Interviewer: The target is a bacterial DUF4258 domain-containing protein: MKVILRPHLKIRLKERKIPQKYPEIIVISPENKYLDTETNHQIVVKKLVYNEKLRPMVVSYDIIDSTIQIITIHPISEQEIQNKLNRKRWIKNEEN

The starting binder is a nanobody: QVQLQESGGGLVQAGGSLRLSCTTSGRTFSTISLSWFRQAPGEEREFVGAIRRSGGLTYYADSVKGRFTISRDNAKNTFYLQMNSLKTEDTAVYYCAAIVHGIYSDEYRRLKYWGQGTQVTVSS

A model of the two together, with the target as the first chain:
Amino acid sequence: MKVILRPHLKIRLKERKIPQKYPEIIVISPENKYLDTETNHQIVVKKLVYNEKLRPMVVSYDIIDSTIQIITIHPISEQEIQNKLNRKRWIKNEEN
Amino acid sequence: QVQLQESGGGLVQAGGSLRLSCTTSGRTFSTISLSWFRQAPGEEREFVGAIRRSGGLTYYADSVKGRFTISRDNAKNTFYLQMNSLKTEDTAVYYCAAIVHGIYSDEYRRLKYWGQGTQVTVSS
């Protein structure tokens, strides 16, 4: 399945100094996977170096016509992740 | 615009089954992902499950996993919630919610449309 970076996102990655390869790395080899119950976007998290620190990076994406469309990427704190889970905004992906 | 109409609610004994329907109109059915939510009196609205428009993947809240199944019938523009092994704590108003996705990624606005709800009451 092919990962698509829209031109607007590529500009944002450059502006925020996020490596252009990070969205694909996170989608292909996530450490955690969730569903966003408000948007039905897939949520994937992986710790990567950003601003010289290892920190969780989150990607949200959708699947359109058998392609992965990256919606957002940004760093996220462990506390914010826990808050999303506690409020059931994000639910864990369970592949049985 | 998308219009949603839930049906199939009612009174059922614990351990029983019920199938809810959510019929959609107004937009191409294939562009819709659908979620089911429920709300008991005095409670906040709770996510029940979702079906993505692409791939047919389904997701469920832990409280209903293994008991509820979401499906779709493209010919009838209808989504279903099959509820089995019902418990008294499943008593709620059930809502379907449609999220319509744009063709272009530059259209980040996701429009969420809600049905009016259907009552499910599970008696012991």

Where do they meet?

Designer: The site centres on target strands carrying Asn40, Gln42, Asp62 and Ile64, with an adjoining loop and helix. Numbering is sequential along each chain, with no antibody scheme. Every structure and binding change here is computed rather than measured.

Interviewer: The starting binder is our template. Its Ser35 hydrogen-bonds to target Asn40, its Arg52 forms a salt bridge with target Asp62, and its Ser105 has no steady contact. Is Ser35→Tyr/Arg52→Asn/Ser105→Glu worth pursuing?

Designer: No, it is predicted to bind far worse, with no reliable placement on the target. Tyrosine may be too bulky for the serine's space, but the three effects cannot be separated.

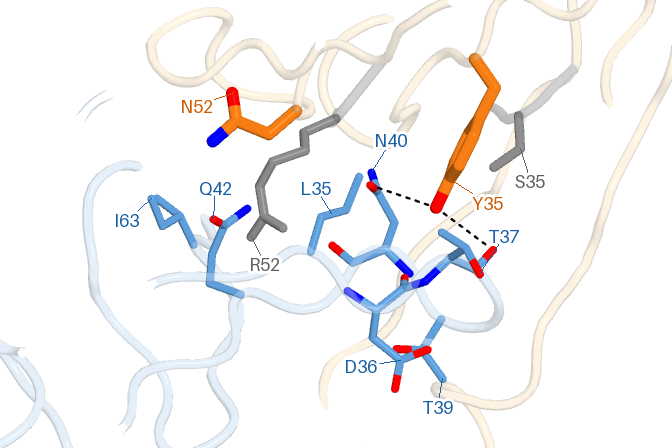
Ser35→Tyr/Arg52→Asn near target Asn40 and Gln42, with old side chains gray, new ones orange and target residues blue. Each close-up shows one of several predicted models, with close polar atoms joined by dashes; the description keeps to bonds found in a majority of the models.

Interviewer: Binder Ser33 hydrogen-bonds to target Asn40. Binder Tyr59 bonds to target Gln42 and rests on Leu35 and Asn93, while binder Tyr108 touches target Ile71. Does Ser33→Asn/Tyr59→Phe/Tyr108→Gln retain less affinity?

Designer: Yes, predicted affinity falls. Asn33 and Phe59 touch the target without those hydrogen bonds, Gln108 makes no lasting contact, and binder Arg53 leaves target Ile64. Both polar and packing losses may contribute.

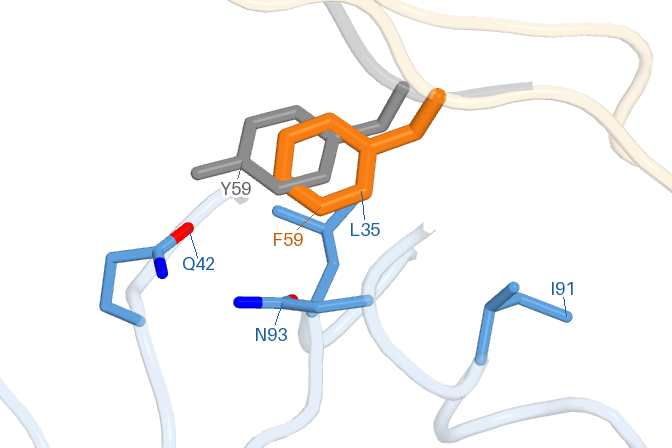
Tyr59→Phe beside target Leu35, Gln42 and Asn93.

Interviewer: Binder Leu34 grazes target Asn40, and binder Ser54 grazes target Ile63 and Asp65. Does Leu34→Ile/Ser54→Asn/Tyr108→Asn, which also replaces the ring on target Ile71, make a better or worse binder?

Designer: A worse one, as modelled. Asn54 settles against target Ile63 and Ile34 stays peripheral, but the contacts with target Ile71 and Ile64 go again. Losing the aromatic ring is a plausible shared cause.

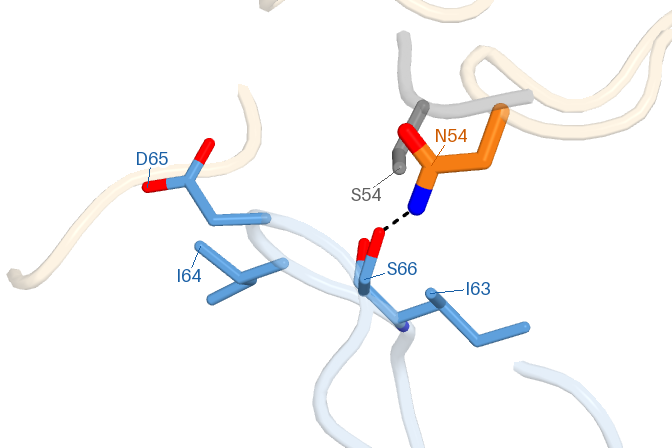
Ser54→Asn beside target Ile63 and Asp65.

Interviewer: Ser35→Leu/Tyr59→Pro/Tyr108→Lys replaces partners of target Asn40, Gln42 and Ile71. Is it an improvement?

Designer: No, it is a large predicted step backward, and no convincing complex emerges. Leucine and proline both lack the hydroxyls that made hydrogen bonds, and proline could also distort the backbone.

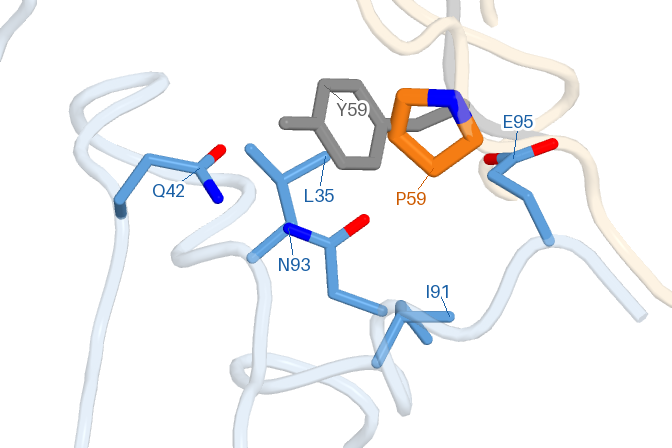
Tyr59→Pro near target Leu35, Gln42 and Asn93.

Interviewer: In CDR2, binder Arg53 pairs with target Asp62 and lies against Ile64. Binder Ser54 only skims the target, and Leu57 has no steady partner. Suppose we introduce Arg53→Glu/Ser54→Val/Leu57→Arg?

Designer: Binding is predicted to improve, and this becomes the template. Arg57 lies against target Asn93 and forms a salt bridge with Glu95. Binder Glu53 disengages, and Val54 brushes target Ile63. In CDR3, binder Ile103 gains target Ile64 and Gln69, and binder Tyr108 hydrogen-bonds to target His41. Together these gains seem to outweigh the lost bridge.

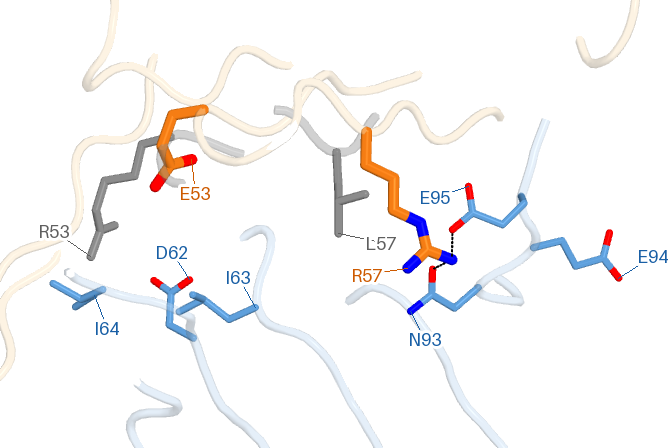
Leu57→Arg/Arg53→Glu with target Asp62, Asn93 and Glu95.

Interviewer: Binder Ile99 sits on target Thr39 and Asn40, and binder Arg110 also meets Thr39. Binder Tyr108 now bonds to target His41 and Asp62 and covers Ile64 and Ile71. Does Ile99→His/Tyr108→Ile/Arg110→Tyr strengthen binding?

Designer: No, modelled binding gets much weaker, with no dependable arrangement. Isoleucine cannot supply Tyr108's side-chain hydrogen bonds, though the other substitutions could also matter.

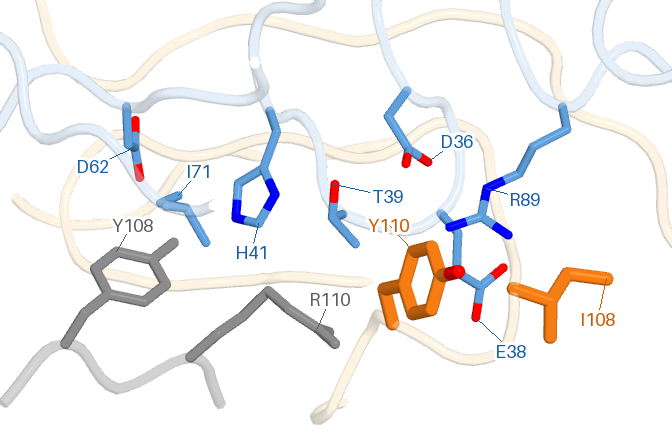
Arg110→Tyr/Tyr108→Ile laid onto the template's pose, near target Thr39, His41, Asp62 and Ile71.

Interviewer: Binder Arg52 holds target Asp62 and the Asn40 backbone, binder Ile99 covers target Thr39 and Asn40, and binder Asp106 pairs with target Arg6. Is Arg52→His/Ile99→Lys/Asp106→Trp worth pursuing?

Designer: No, it is expected to bind far worse. The binder shifts. His52 bonds to target Gln42 and the Asn40 backbone, and Lys99 reaches target His41 and Asp62. But Trp106 merely grazes target His8, and binder Ile103 loses its packing. The new polar contacts apparently cannot repay the disruption of CDR3.

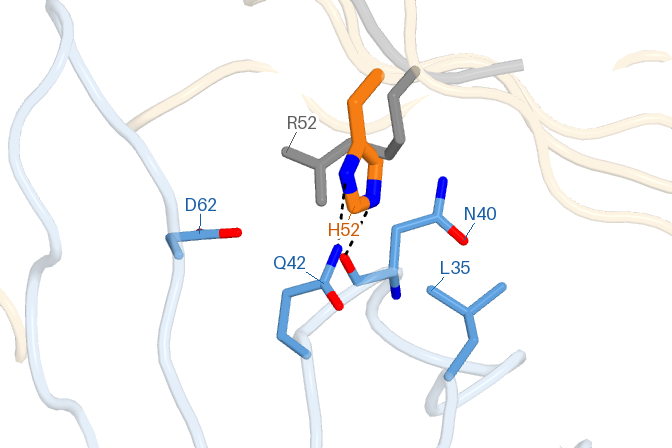
Arg52→His among target Asn40, Gln42 and Asp62.

Interviewer: Arg57→Leu/Tyr59→Met/Ile99→Ser replaces the residues pairing with target Glu95, bonding to Gln42 and covering Thr39. Does it retain less affinity?

Designer: Yes, much less in the prediction, which finds no trustworthy complex. Removing a charge, an aromatic ring and hydrophobic bulk together probably weakens several patches.

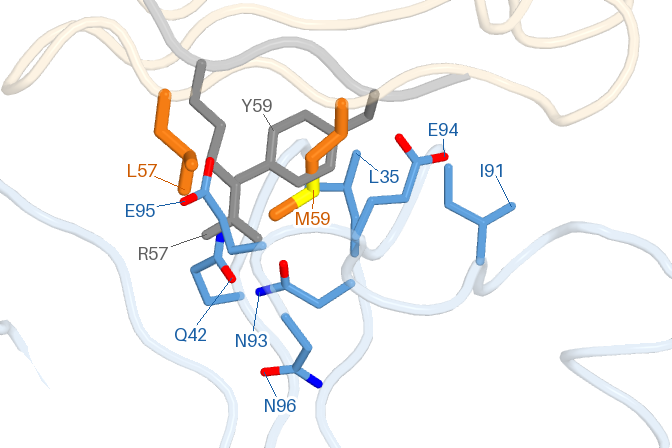
Tyr59→Met/Arg57→Leu near target Gln42, Asn93 and Glu95.

Interviewer: Binder Ile103 lies against target Arg6, Ile64 and Gln69. Binder Arg52 still holds target Asn40 and Asp62, and binder Arg110 touches target Thr39. Does Arg52→Leu/Ile103→Tyr/Arg110→Tyr make a better or worse binder?

Designer: A better one by prediction, so it becomes the template. Tyr103 keeps the packing and adds a hydrogen bond to target Gln69. Leu52 rests on target Asn40, Tyr110 stays on target Thr39, and binder Asp106 gains hydrogen bonds to target His8. Those added bonds may explain the gain, although no substitution earns sole credit. Arg52's salt bridge is dispensable in this combination.

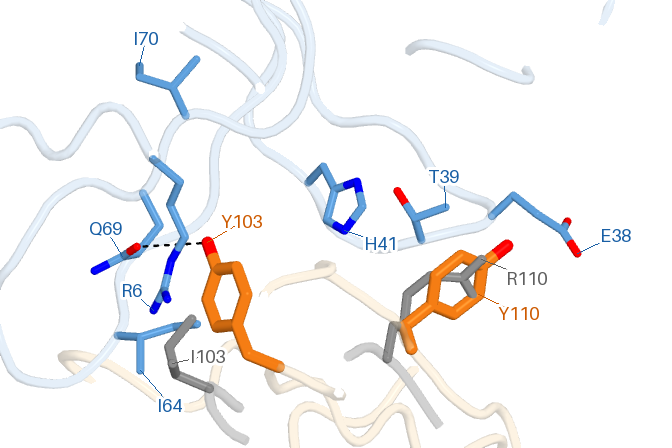
Ile103→Tyr/Arg110→Tyr with target Arg6, Thr39, Ile64 and Gln69.

Interviewer: Binder His101 touches and hydrogen-bonds to target Asp62. Is His101→Ser alone an improvement?

Designer: No, it is a major computed setback, leaving the binder without a credible placement. Serine is probably too small to fill the ring's space or reach its partner.

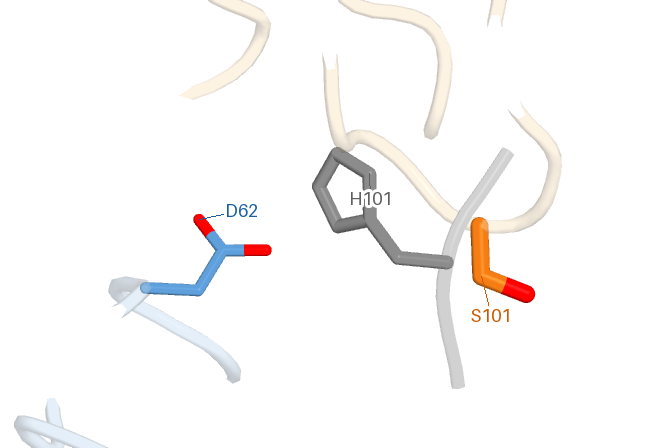
His101→Ser laid onto the template's pose beside target Asp62.

Interviewer: Binder Tyr103 spans target Arg6, Ile64 and Gln69, and binder Glu107 skims target His8. Binder Lys112 holds target Glu38 by its charge and backbone. What would happen with Tyr103→Glu/Glu107→Trp/Lys112→Asn?

Designer: Predicted binding weakens sharply. None of the new residues keeps steady contact, and the binder shifts, losing the bonds from its Ser33 to target Asn40 and its Asp106 to target His8. Removing two CDR3 anchors likely lets it slip.

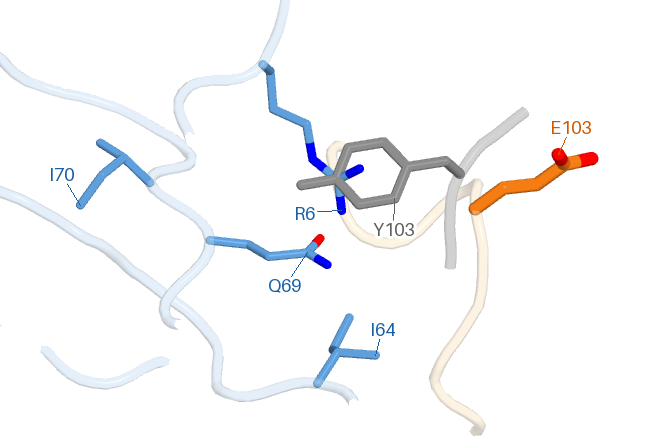
Tyr103→Glu near target Arg6, Ile64 and Gln69.

Interviewer: Binder Leu34 grazes target Asn40, binder Tyr59 bonds to target Gln42, and binder Tyr110 covers target Thr39. Does Leu34→Ile/Tyr59→Glu/Tyr110→His strengthen binding?

Designer: No, computed binding gets weaker. Ile34 has no steady partner, and His110 keeps target Thr39. Glu59 still touches target Leu35 and Asn93 but loses the Gln42 bond, as phenylalanine does. That may matter, although binder Arg57 now bonds to Gln42, so the contacts explain this only partly.

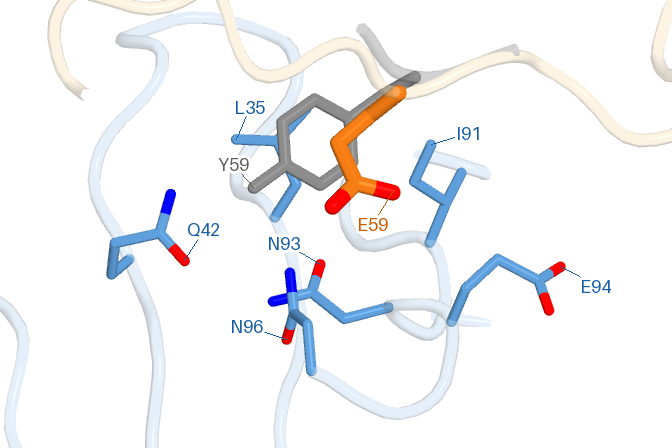
Tyr59→Glu beside target Leu35, Gln42 and Asn93.

Interviewer: In the template, Arg57 now only brushes target Glu95. Binder Ile99 covers target Thr39 and Asn40, and binder His101 holds target Asp62. Is Arg57→Leu/Ile99→Val/His101→Asn worth pursuing?

Designer: No, predicted binding is far worse, with no well-defined complex. Given the serine result, I suspect the histidine's loss, though valine could also loosen the packing.

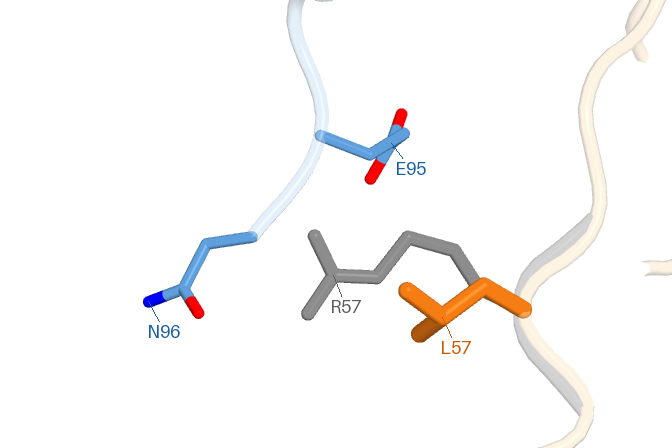
Arg57→Leu laid onto the template's pose near target Glu95 and Asn96.

Interviewer: Binder Glu53 makes only glancing contact with target Ile63. Does Glu53→Arg retain less affinity?

Designer: No, it is predicted to hold more, and becomes the template. Arg53 forms a salt bridge with target Asp62 and hydrogen-bonds to the Ile63 backbone. Binder His101 moves its packing from target Asp62 to Ile64, and binder Glu107 settles on target His8. Positive charge seems to suit this acidic spot, suggesting that the earlier design with Glu53 improves despite that substitution.

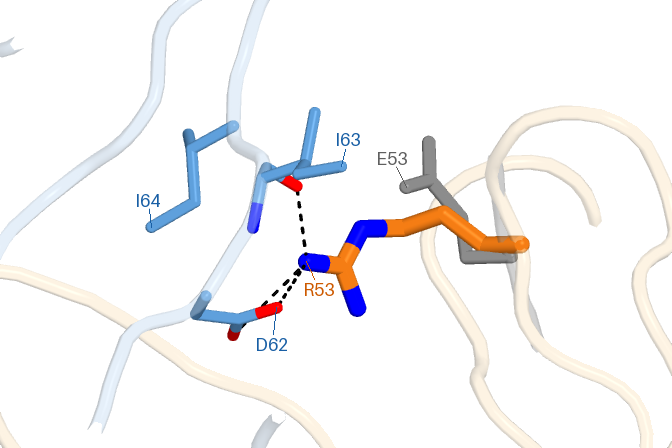
Glu53→Arg beside target Asp62, Ile63 and Ile64.

Interviewer: With binder His101 now against target Ile64, does His101→Asn make a better or worse binder?

Designer: A far worse one in the model, which cannot place it reliably. Asparagine can form hydrogen bonds, as serine can, so histidine's size and ring shape probably matter.

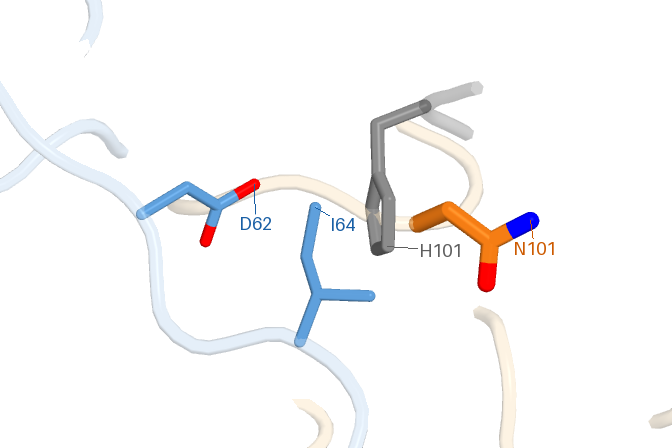
His101→Asn laid onto the template's pose near target Asp62 and Ile64.

Interviewer: Binder Asp106 nestles against target Arg6 and Pro7 and bonds to the His8 backbone. Is Asp106→Trp an improvement?

Designer: No, it is a large step backward in predicted binding, with no dependable complex. A small carboxylate likely suits the exposed backbone at the start of this helix, where tryptophan would add bulk and could not accept the bond.

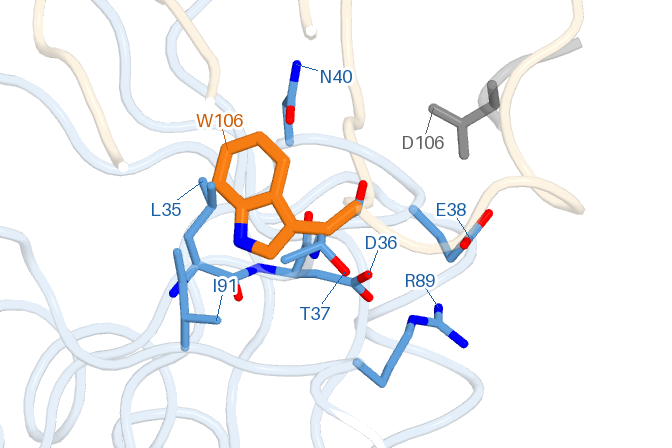
Asp106→Trp laid onto the template's pose, with target Thr37, Glu38 and Asn40 drawn.

Interviewer: Which design ranks highest overall?

Designer: The one carrying Arg52→Leu/Ser54→Val/Leu57→Arg/Ile103→Tyr/Arg110→Tyr, with arginine back at 53. Its interface is confidently modelled, and its predicted binding is far better than the start's: QVQLQESGGGLVQAGGSLRLSCTTSGRTFSTISLSWFRQAPGEEREFVGAILRVGGRTYYADSVKGRFTISRDNAKNTFYLQMNSLKTEDTAVYYCAAIVHGYYSDEYRYLKYWGQGTQVTVSS

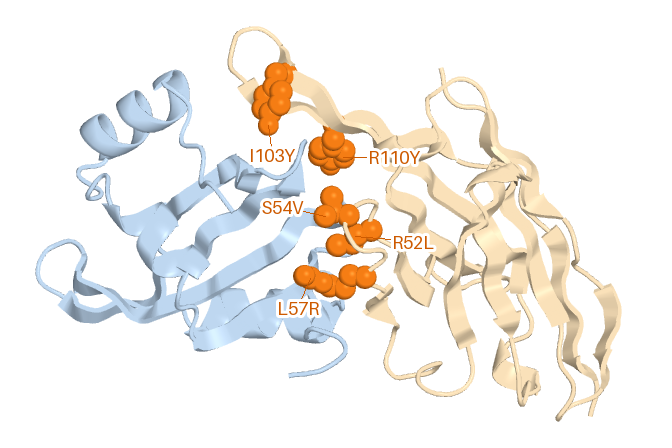
The final complex, with the target pale blue, the binder pale orange and side chains differing from the start as orange spheres.

Interviewer: What does this target want from a binder?

Designer: The predictions most clearly favor three binder residues, each isolated by a single substitution: a positive Arg53 by target Asp62, the His101 ring near target Asp62 and Ile64, and a small, acidic Asp106 at the target His8 backbone.

Evidence from combined substitutions is less direct. It favors small hydroxyls at binder 33 and 35 for target Asn40, hydrophobic Ile99 over target Thr39, and positive Lys112 for target Glu38. It also favors tyrosines that both pack and hydrogen-bond at binder 59, 103 and 108, facing target Gln42, Gln69 and His41 respectively.

The predictions argue against bulk at binder 35 or 106, an acid at 53, shrinking His101, and stripping those tyrosines of their rings or hydroxyls.